# Tuning a minibinder against a DUF4913 protein

The starting design is a helical minibinder of 91 residues, set against a DUF4913 domain-containing protein from Actinomycetes, possibly just one domain of it.

Target sequence: MAESEKPAPGREPGQPVQKQKPRPWVWDRHGDELYRKSWARFAEWVAWLESAYAPWVLLPPCWPAHTGLAAELKLFWYWHRWTQTGQASPADAVRWHSELRHAASAWRELATCSHEPPVRHRQAIARDRRRRTEDFVDRAMRREFEAEAGED

Starting design: SVEDVKDALLDALLDRLDLLALEMMKDEDEKSDEEWRREFRRNAEEAFREVIAASREAGVELSPEDVEELRSEFRDLADARFDRLMRQANQ

Predicted starting complex, target first:
Amino acid sequence: MAESEKPAPGREPGQPVQKQKPRPWVWDRHGDELYRKSWARFAEWVAWLESAYAPWVLLPPCWPAHTGLAAELKLFWYWHRWTQTGQASPADAVRWHSELRHAASAWRELATCSHEPPVRHRQAIARDRRRRTEDFVDRAMRREFEAEAGED
Amino acid sequence: SVEDVKDALLDALLDRLDLLALEMMKDEDEKSDEEWRREFRRNAEEAFREVIAASREAGVELSPEDVEELRSEFRDLADARFDRLMRQANQ
């Protein structure tokens, strides 16, 4: 049996409490410097992702406010870094790319803009979108540093 | 500038902390909370030494005072990271 059986709920007397594995991609909402820096680094990686995999990775500027999209991106971020270690097989790295392409198809539906301007305005809009994304990242970090979005 | 260099090194160190957290997740050994903390601190100190050594090989020059300030800041962040991981594990 490759996986040892764990004690059933209701633990036998004298047995240590069985711990869950840590889940580094699940972030607590407690505000502190580590949390703020993690968001900044994450946002830099997302910007890299969009640049490196353009044009088929395209995200809305407000992606940090979309809890589900942000959660998926965090998983891809941690998974990507794991594939960069010597522990990951080439097949794992190929799978990361395959899954990214699949997820990006769904994300693209959220990012598609029906008011896409003529080509002559695209540069101005691209700069504005980047600035707006940076604004939303700042807001998300401040909101989460304040402990909970529900303090309203 | 010196502050830009320290910020870049801190970012590299925080990336190392995330990798340590992933390695902790994959570790199948049963250890007490205290054993996990000692191991995490040891690995974080090793990561610090490696990052500083690599920066020196790249020609980065920081005063001993700046290195110790960075070490202290990193140590505090590593402890905070560990505390969050243990809260998840003890849910």

The binder's first helix lies across the target's helices, where its Asp15 and Asp18 form salt bridges with target Arg41 and Arg81. Its third helix meets target Leu34, and both helices touch the target loop running from Lys19 to Asp28. All structures and effects described here come from computation and have not been verified by experiment.

Each variant adds one binder mutation to the template, the best design so far.

## 1. What does Leu22 to Phe do in the first helix?

Result: The mutation is predicted to weaken binding. Leucine rests against target Pro24 and Tyr78. Phenylalanine keeps Tyr78 and reaches Trp25 and Trp82 but leaves Pro24, suggesting that a ring fits this hydrophobic site less well.

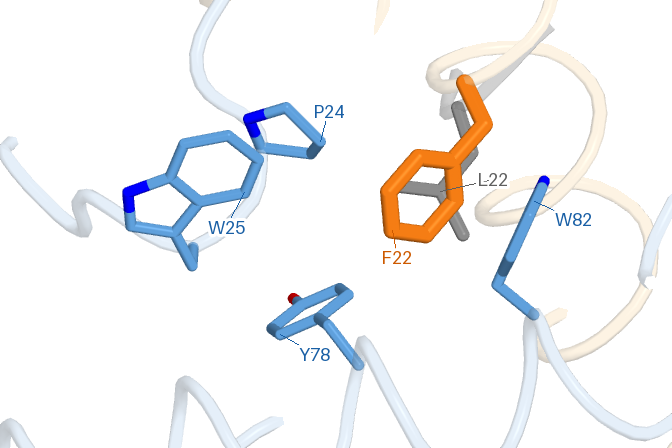
Leu22 to Phe, with the old side chain gray, the new one orange, and target Pro24, Trp25, Tyr78 and Trp82 blue. Dashes in these pictures mark polar contacts in a single prediction; the discussion ignores those that don't recur across predictions.

## 2. How does Met25 to Ala fare beside the target loop?

Result: Predicted affinity is higher, and this variant becomes the template. Methionine touches target Pro22 and Trp25 and makes a backbone hydrogen bond with Lys21. Alanine instead sits against Pro22 and Pro24, so a small side chain may let the helix nestle against the prolines.

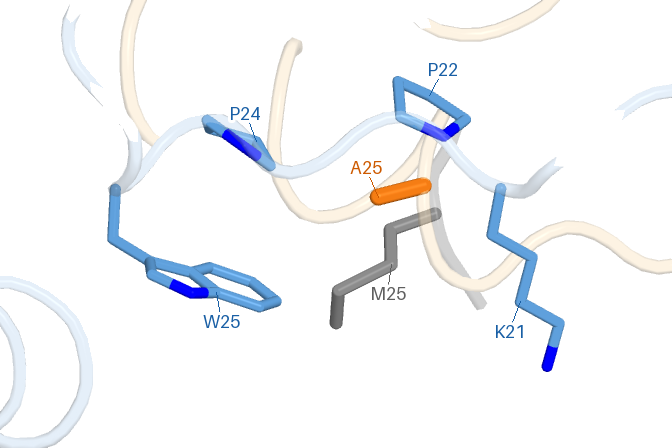
Met25 to Ala near target Lys21, Pro22, Pro24 and Trp25.

## 3. What follows from Ala25 to Arg?

Result: This variant is predicted to bind much worse. Arginine hydrogen-bonds with target Lys21 and Pro22 and reaches Trp25, but gives up alanine's nonpolar fit against the prolines. Like methionine, it is probably too long for this spot.

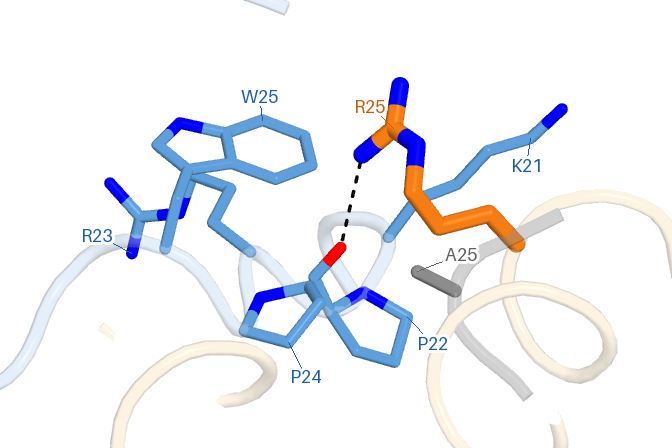
Ala25 to Arg beside the target loop from Lys21 to Trp25.

## 4. Does Ala80 to Glu matter in the third helix?

Result: The mutation is predicted to be neutral and is not kept. Alanine only grazes target His30 and Leu34. Glutamate leans on Leu34 but finds no salt bridge for its charge.

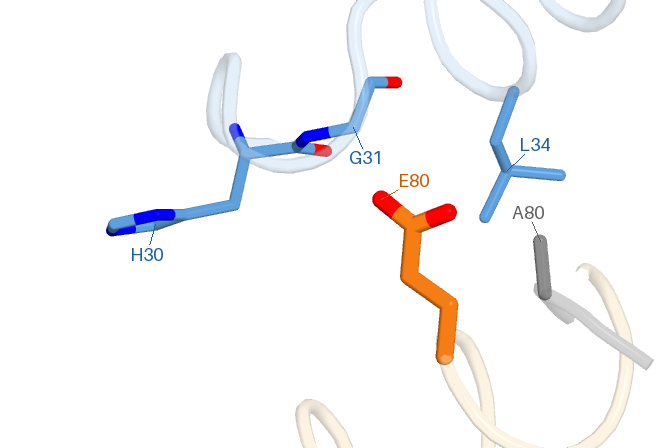
Ala80 to Glu near target His30, Gly31 and Leu34.

## 5. What is the effect of Gln88 to Asp near the binder's C-terminus?

Result: It is predicted to diminish binding sharply. Glutamine hydrogen-bonds to the backbone of target Arg23 and Val26. Aspartate gains a salt bridge with Arg23 and a backbone hydrogen bond with Gln20, but loses Val26. Glutamine's longer amide, which both donates and accepts hydrogen bonds, seems better matched to the loop.

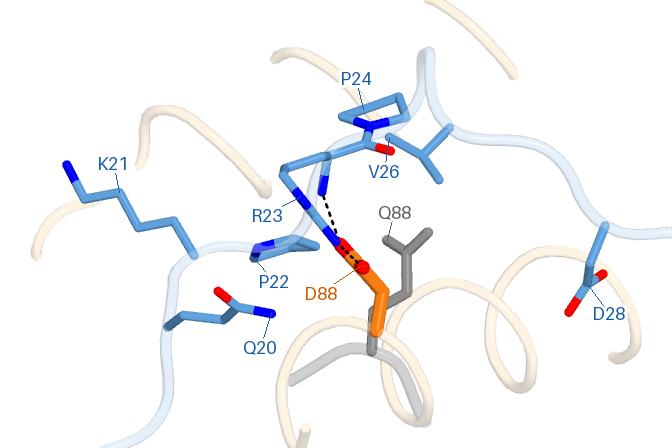
Gln88 to Asp near target Gln20, Arg23 and Val26.

## 6. How does Leu19 to Gln affect the first helix's hold?

Result: Predicted affinity is lower. Leucine lies against target Arg81 and Thr85, whereas glutamine makes no lasting contact. The carbon-rich parts of those target residues appear to prefer a nonpolar neighbor.

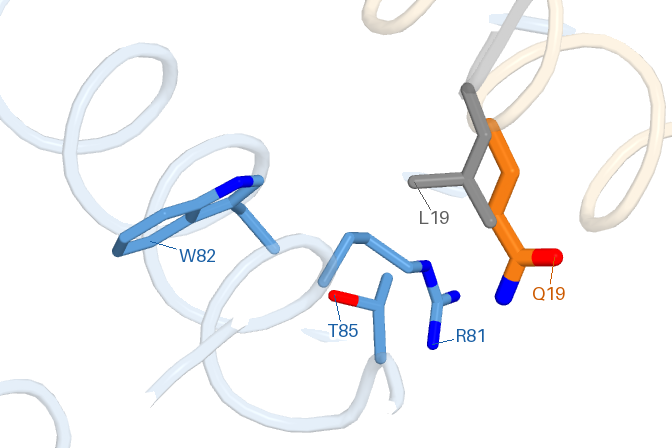
Leu19 to Gln near target Arg81, Trp82 and Thr85.

## 7. What comes of Leu85 to Tyr in the third helix?

Result: The mutation is predicted to be strongly deleterious. Leucine covers target Pro22 and Pro24. With tyrosine, the binder cannot be placed reliably, so its new contacts are unknown, though the larger ring may be hard to accommodate.

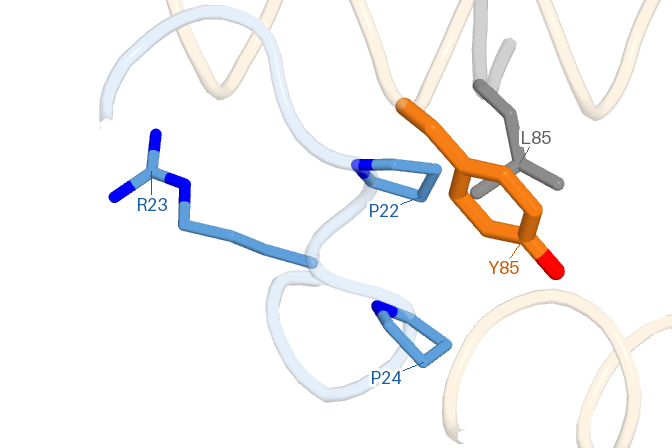
Leu85 to Tyr near target Pro22, Arg23 and Pro24.

## 8. How does Gln88 to Leu compare with the template?

Result: It is predicted to weaken binding greatly. Leucine touches target Val26 and Asp28 and makes a backbone hydrogen bond with Arg23, but its side chain cannot form hydrogen bonds. As with aspartate, the bond to Val26 disappears, which points to a need for glutamine's amide.

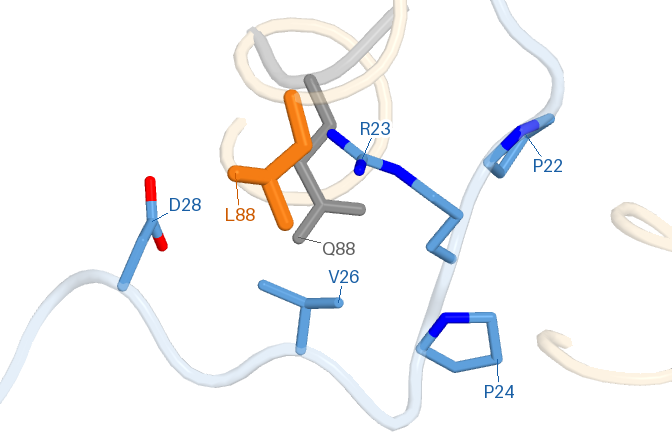
Gln88 to Leu near target Arg23, Val26 and Asp28.

## 9. What does Glu23 to Val change in the first helix?

Result: The variant is predicted to bind worse. Glutamate hydrogen-bonds to target Gln87, while the short, nonpolar valine only brushes Gln87 and Trp82. Losing that polar link is a likely cause.

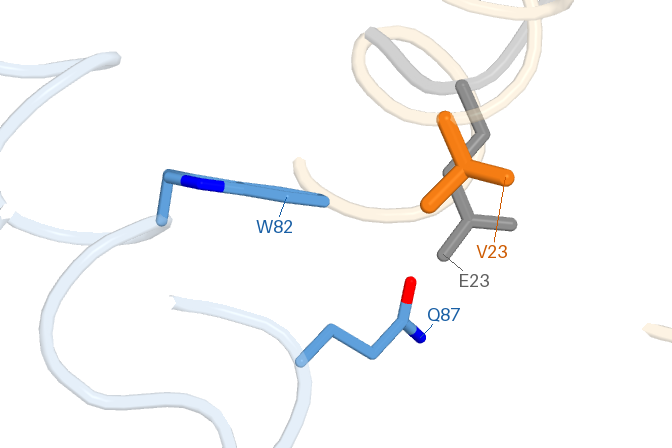
Glu23 to Val near target Trp82 and Gln87.

## 10. What happens with Asp18 to Trp?

Result: Predicted affinity is far lower. Aspartate pairs with target Arg41 and Arg81 and rests against Tyr78. The tryptophan variant has no dependable modelled position. It removes the charge and adds bulk, and either could be responsible.

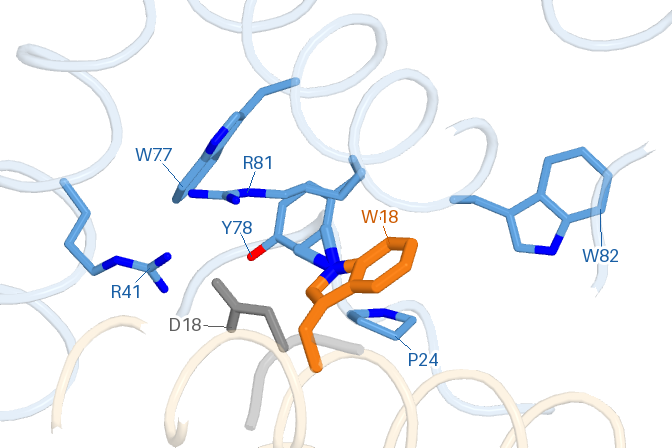
Asp18 to Trp among target Arg41, Trp77, Tyr78 and Arg81.

## 11. How does Asp15 to Gly play out one turn away?

Result: The mutation is predicted to diminish binding. Aspartate forms salt bridges with target Arg41 and Arg81, which glycine scarcely reaches. The lost charge probably matters, and glycine also tends to loosen helices.

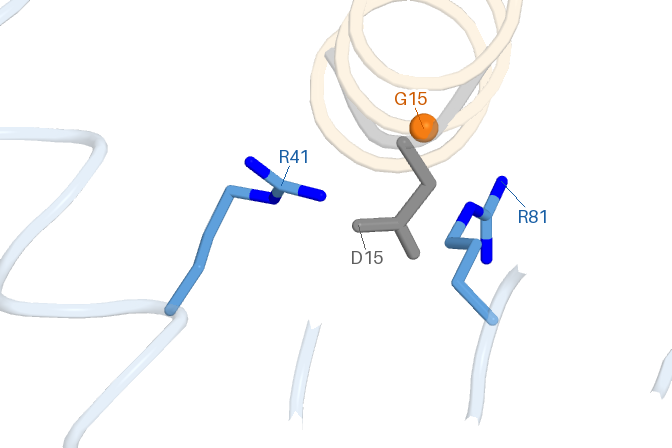
Asp15 to Gly near target Arg41 and Arg81.

## 12. And what about Asp15 to Gln?

Result: This variant is predicted to bind far worse. Glutamine touches target Arg81 and makes a backbone hydrogen bond with it, but both salt bridges vanish. Together with glycine, this suggests the arginines need a negative partner, although the contacts do not clearly explain why glutamine costs more.

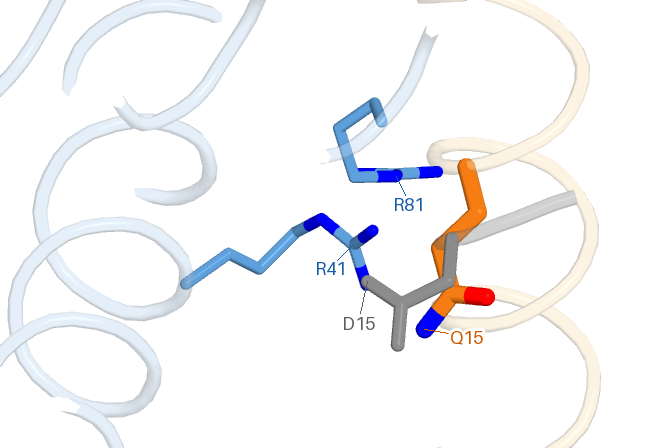
Asp15 to Gln near target Arg41 and Arg81.

## 13. What does Ala21 to Phe do against the target loop?

Result: It is predicted to be highly deleterious. Both residues touch target Pro24, but with phenylalanine, binder Ala25 loses Pro24 and binder Leu85 loses Pro22. The ring may wedge its neighbors away from the loop.

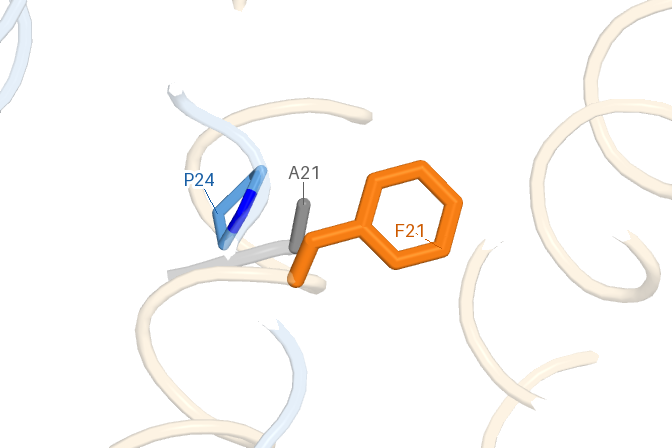
Ala21 to Phe beside target Pro24.

## 14. Does Leu19 to Ile make a difference?

Result: The mutation is predicted to strengthen binding and joins Ala25 in the template. Isoleucine retains leucine's contacts with target Arg81 and Thr85, and binder Glu23 now rests against target Trp82. Unlike glutamine, it keeps the site nonpolar, and its different branching may refine the fit.

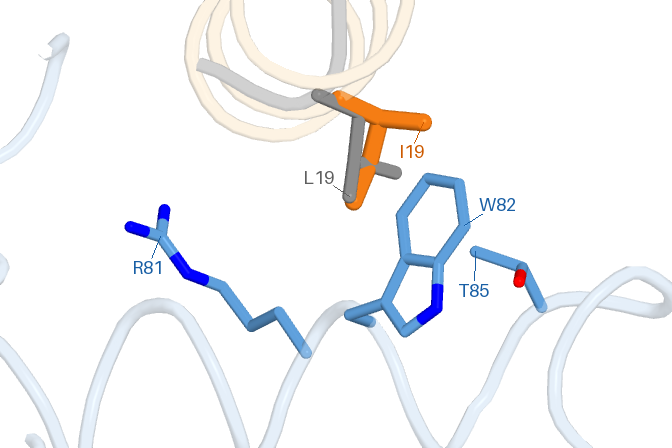
Leu19 to Ile near target Arg81, Trp82 and Thr85.

## 15. What is the effect of Asp11 to Ala early in the first helix?

Result: Predicted affinity is essentially unchanged, so the template keeps Asp11. Alanine preserves the contact with target Arg41 and removes a negative charge close to target Glu44. That repulsion apparently costs little.

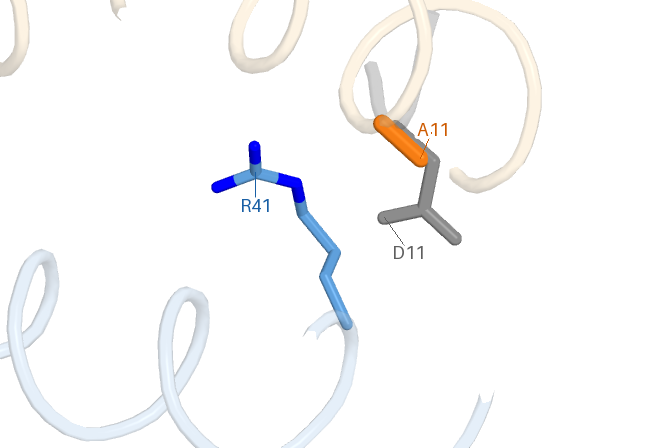
Asp11 to Ala beside target Arg41.

## 16. How does the binder respond to Arg81 to Leu in its third helix?

Result: The mutation is predicted to boost binding and is carried forward. Both side chains touch target Leu34, which plausibly favors an uncharged, hydrophobic partner. Binder Ala80, Arg84 and Arg87 also gain contacts with target Leu34, Trp27 and His30, respectively, although Arg84 loses its salt bridge to target Asp32.

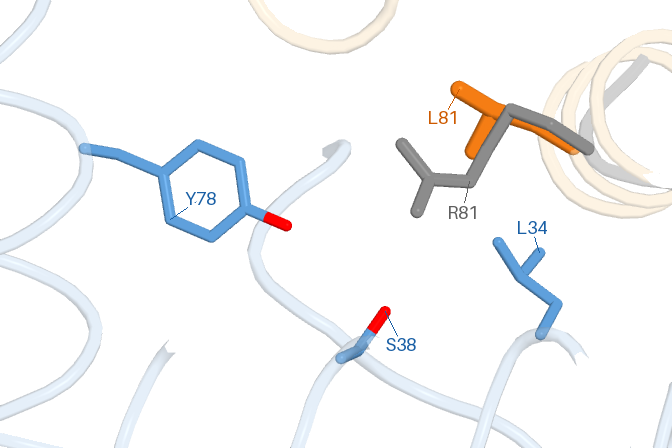
Binder Arg81 to Leu near target Leu34, Ser38 and Tyr78.

## 17. What follows from Glu23 to Met?

Result: Predicted affinity is much lower. Methionine keeps the contact with target Trp82 but loses the hydrogen bond to Gln87, and the binder shifts on the target. Valine also lacks that bond, so a polar tip seems to matter here.

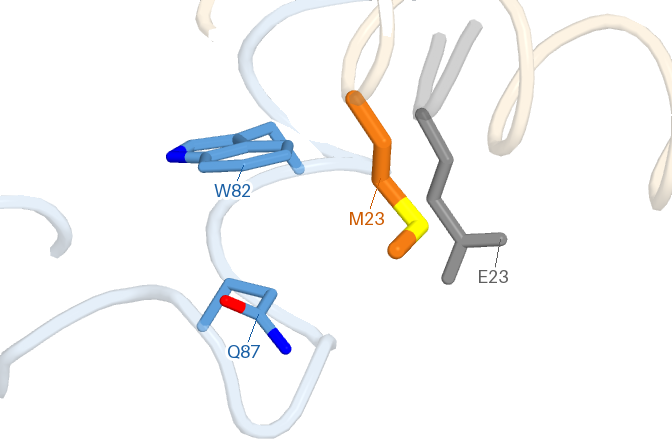
Glu23 to Met near target Trp82 and Gln87.

## 18. How does Leu85 to Tyr fare with Ile19 and Leu81 in place?

Result: It is predicted to weaken binding, though less severely than before. This time tyrosine settles against target Pro22 and Pro24, as leucine does. However, binder Leu22 loses target Tyr78, Ala25 loses Pro24, and Glu28 loses its salt bridge to Lys21. The ring's bulk may disturb the neighboring helix.

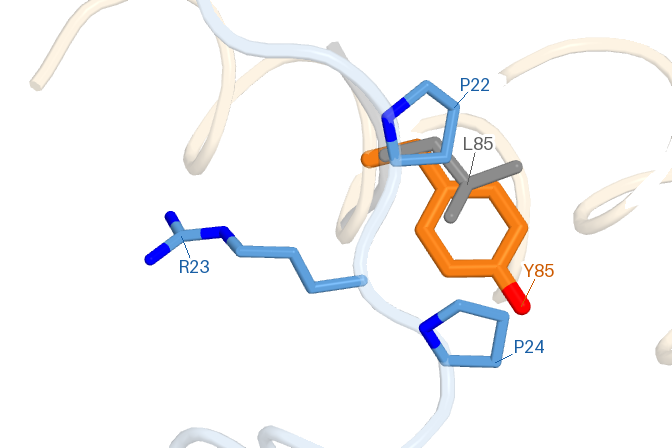
Leu85 to Tyr near target Pro22, Arg23 and Pro24.

## The best design and what the predictions favor

The best design combines Met25 to Ala, Leu19 to Ile and Arg81 to Leu. It is predicted to bind far better than the starting design, with a confidently modelled interface.

Final design: SVEDVKDALLDALLDRLDILALEMAKDEDEKSDEEWRREFRRNAEEAFREVIAASREAGVELSPEDVEELRSEFRDLADALFDRLMRQANQ

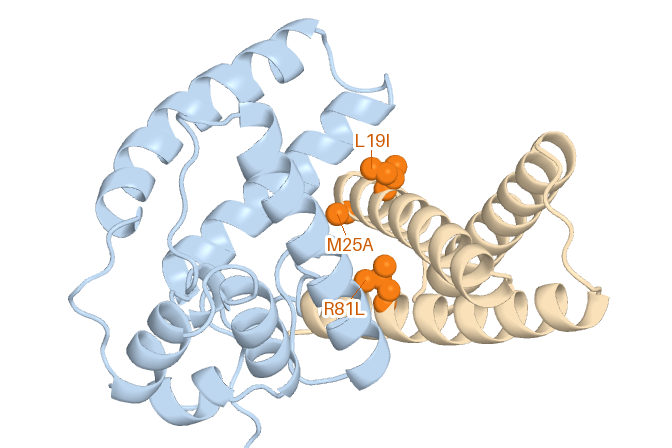
The whole final complex, with the target pale blue, the binder pale orange and the mutated side chains as orange spheres.

Facing target Arg41 and Arg81, the predictions favor negative charge, supplied by binder Asp15 and Asp18. Around target Pro22 and Pro24, they favor compact nonpolar side chains: alanine at binder positions 21 and 25, and leucine at 22 and 85. Branched hydrophobic residues suit two other patches, with binder Ile19 against target Arg81 and Thr85, and binder Leu81 against target Leu34.

Two polar links also appear important: binder Gln88 to the backbone of target Arg23 and Val26, and binder Glu23 to target Gln87. Binder positions 11 and 80 tolerate the mutations tried.

The predictions argue against crowding the proline loop with rings or long side chains, removing the charges that face the arginines, making position 19 polar, or trading those hydrogen bonds for hydrophobic contact.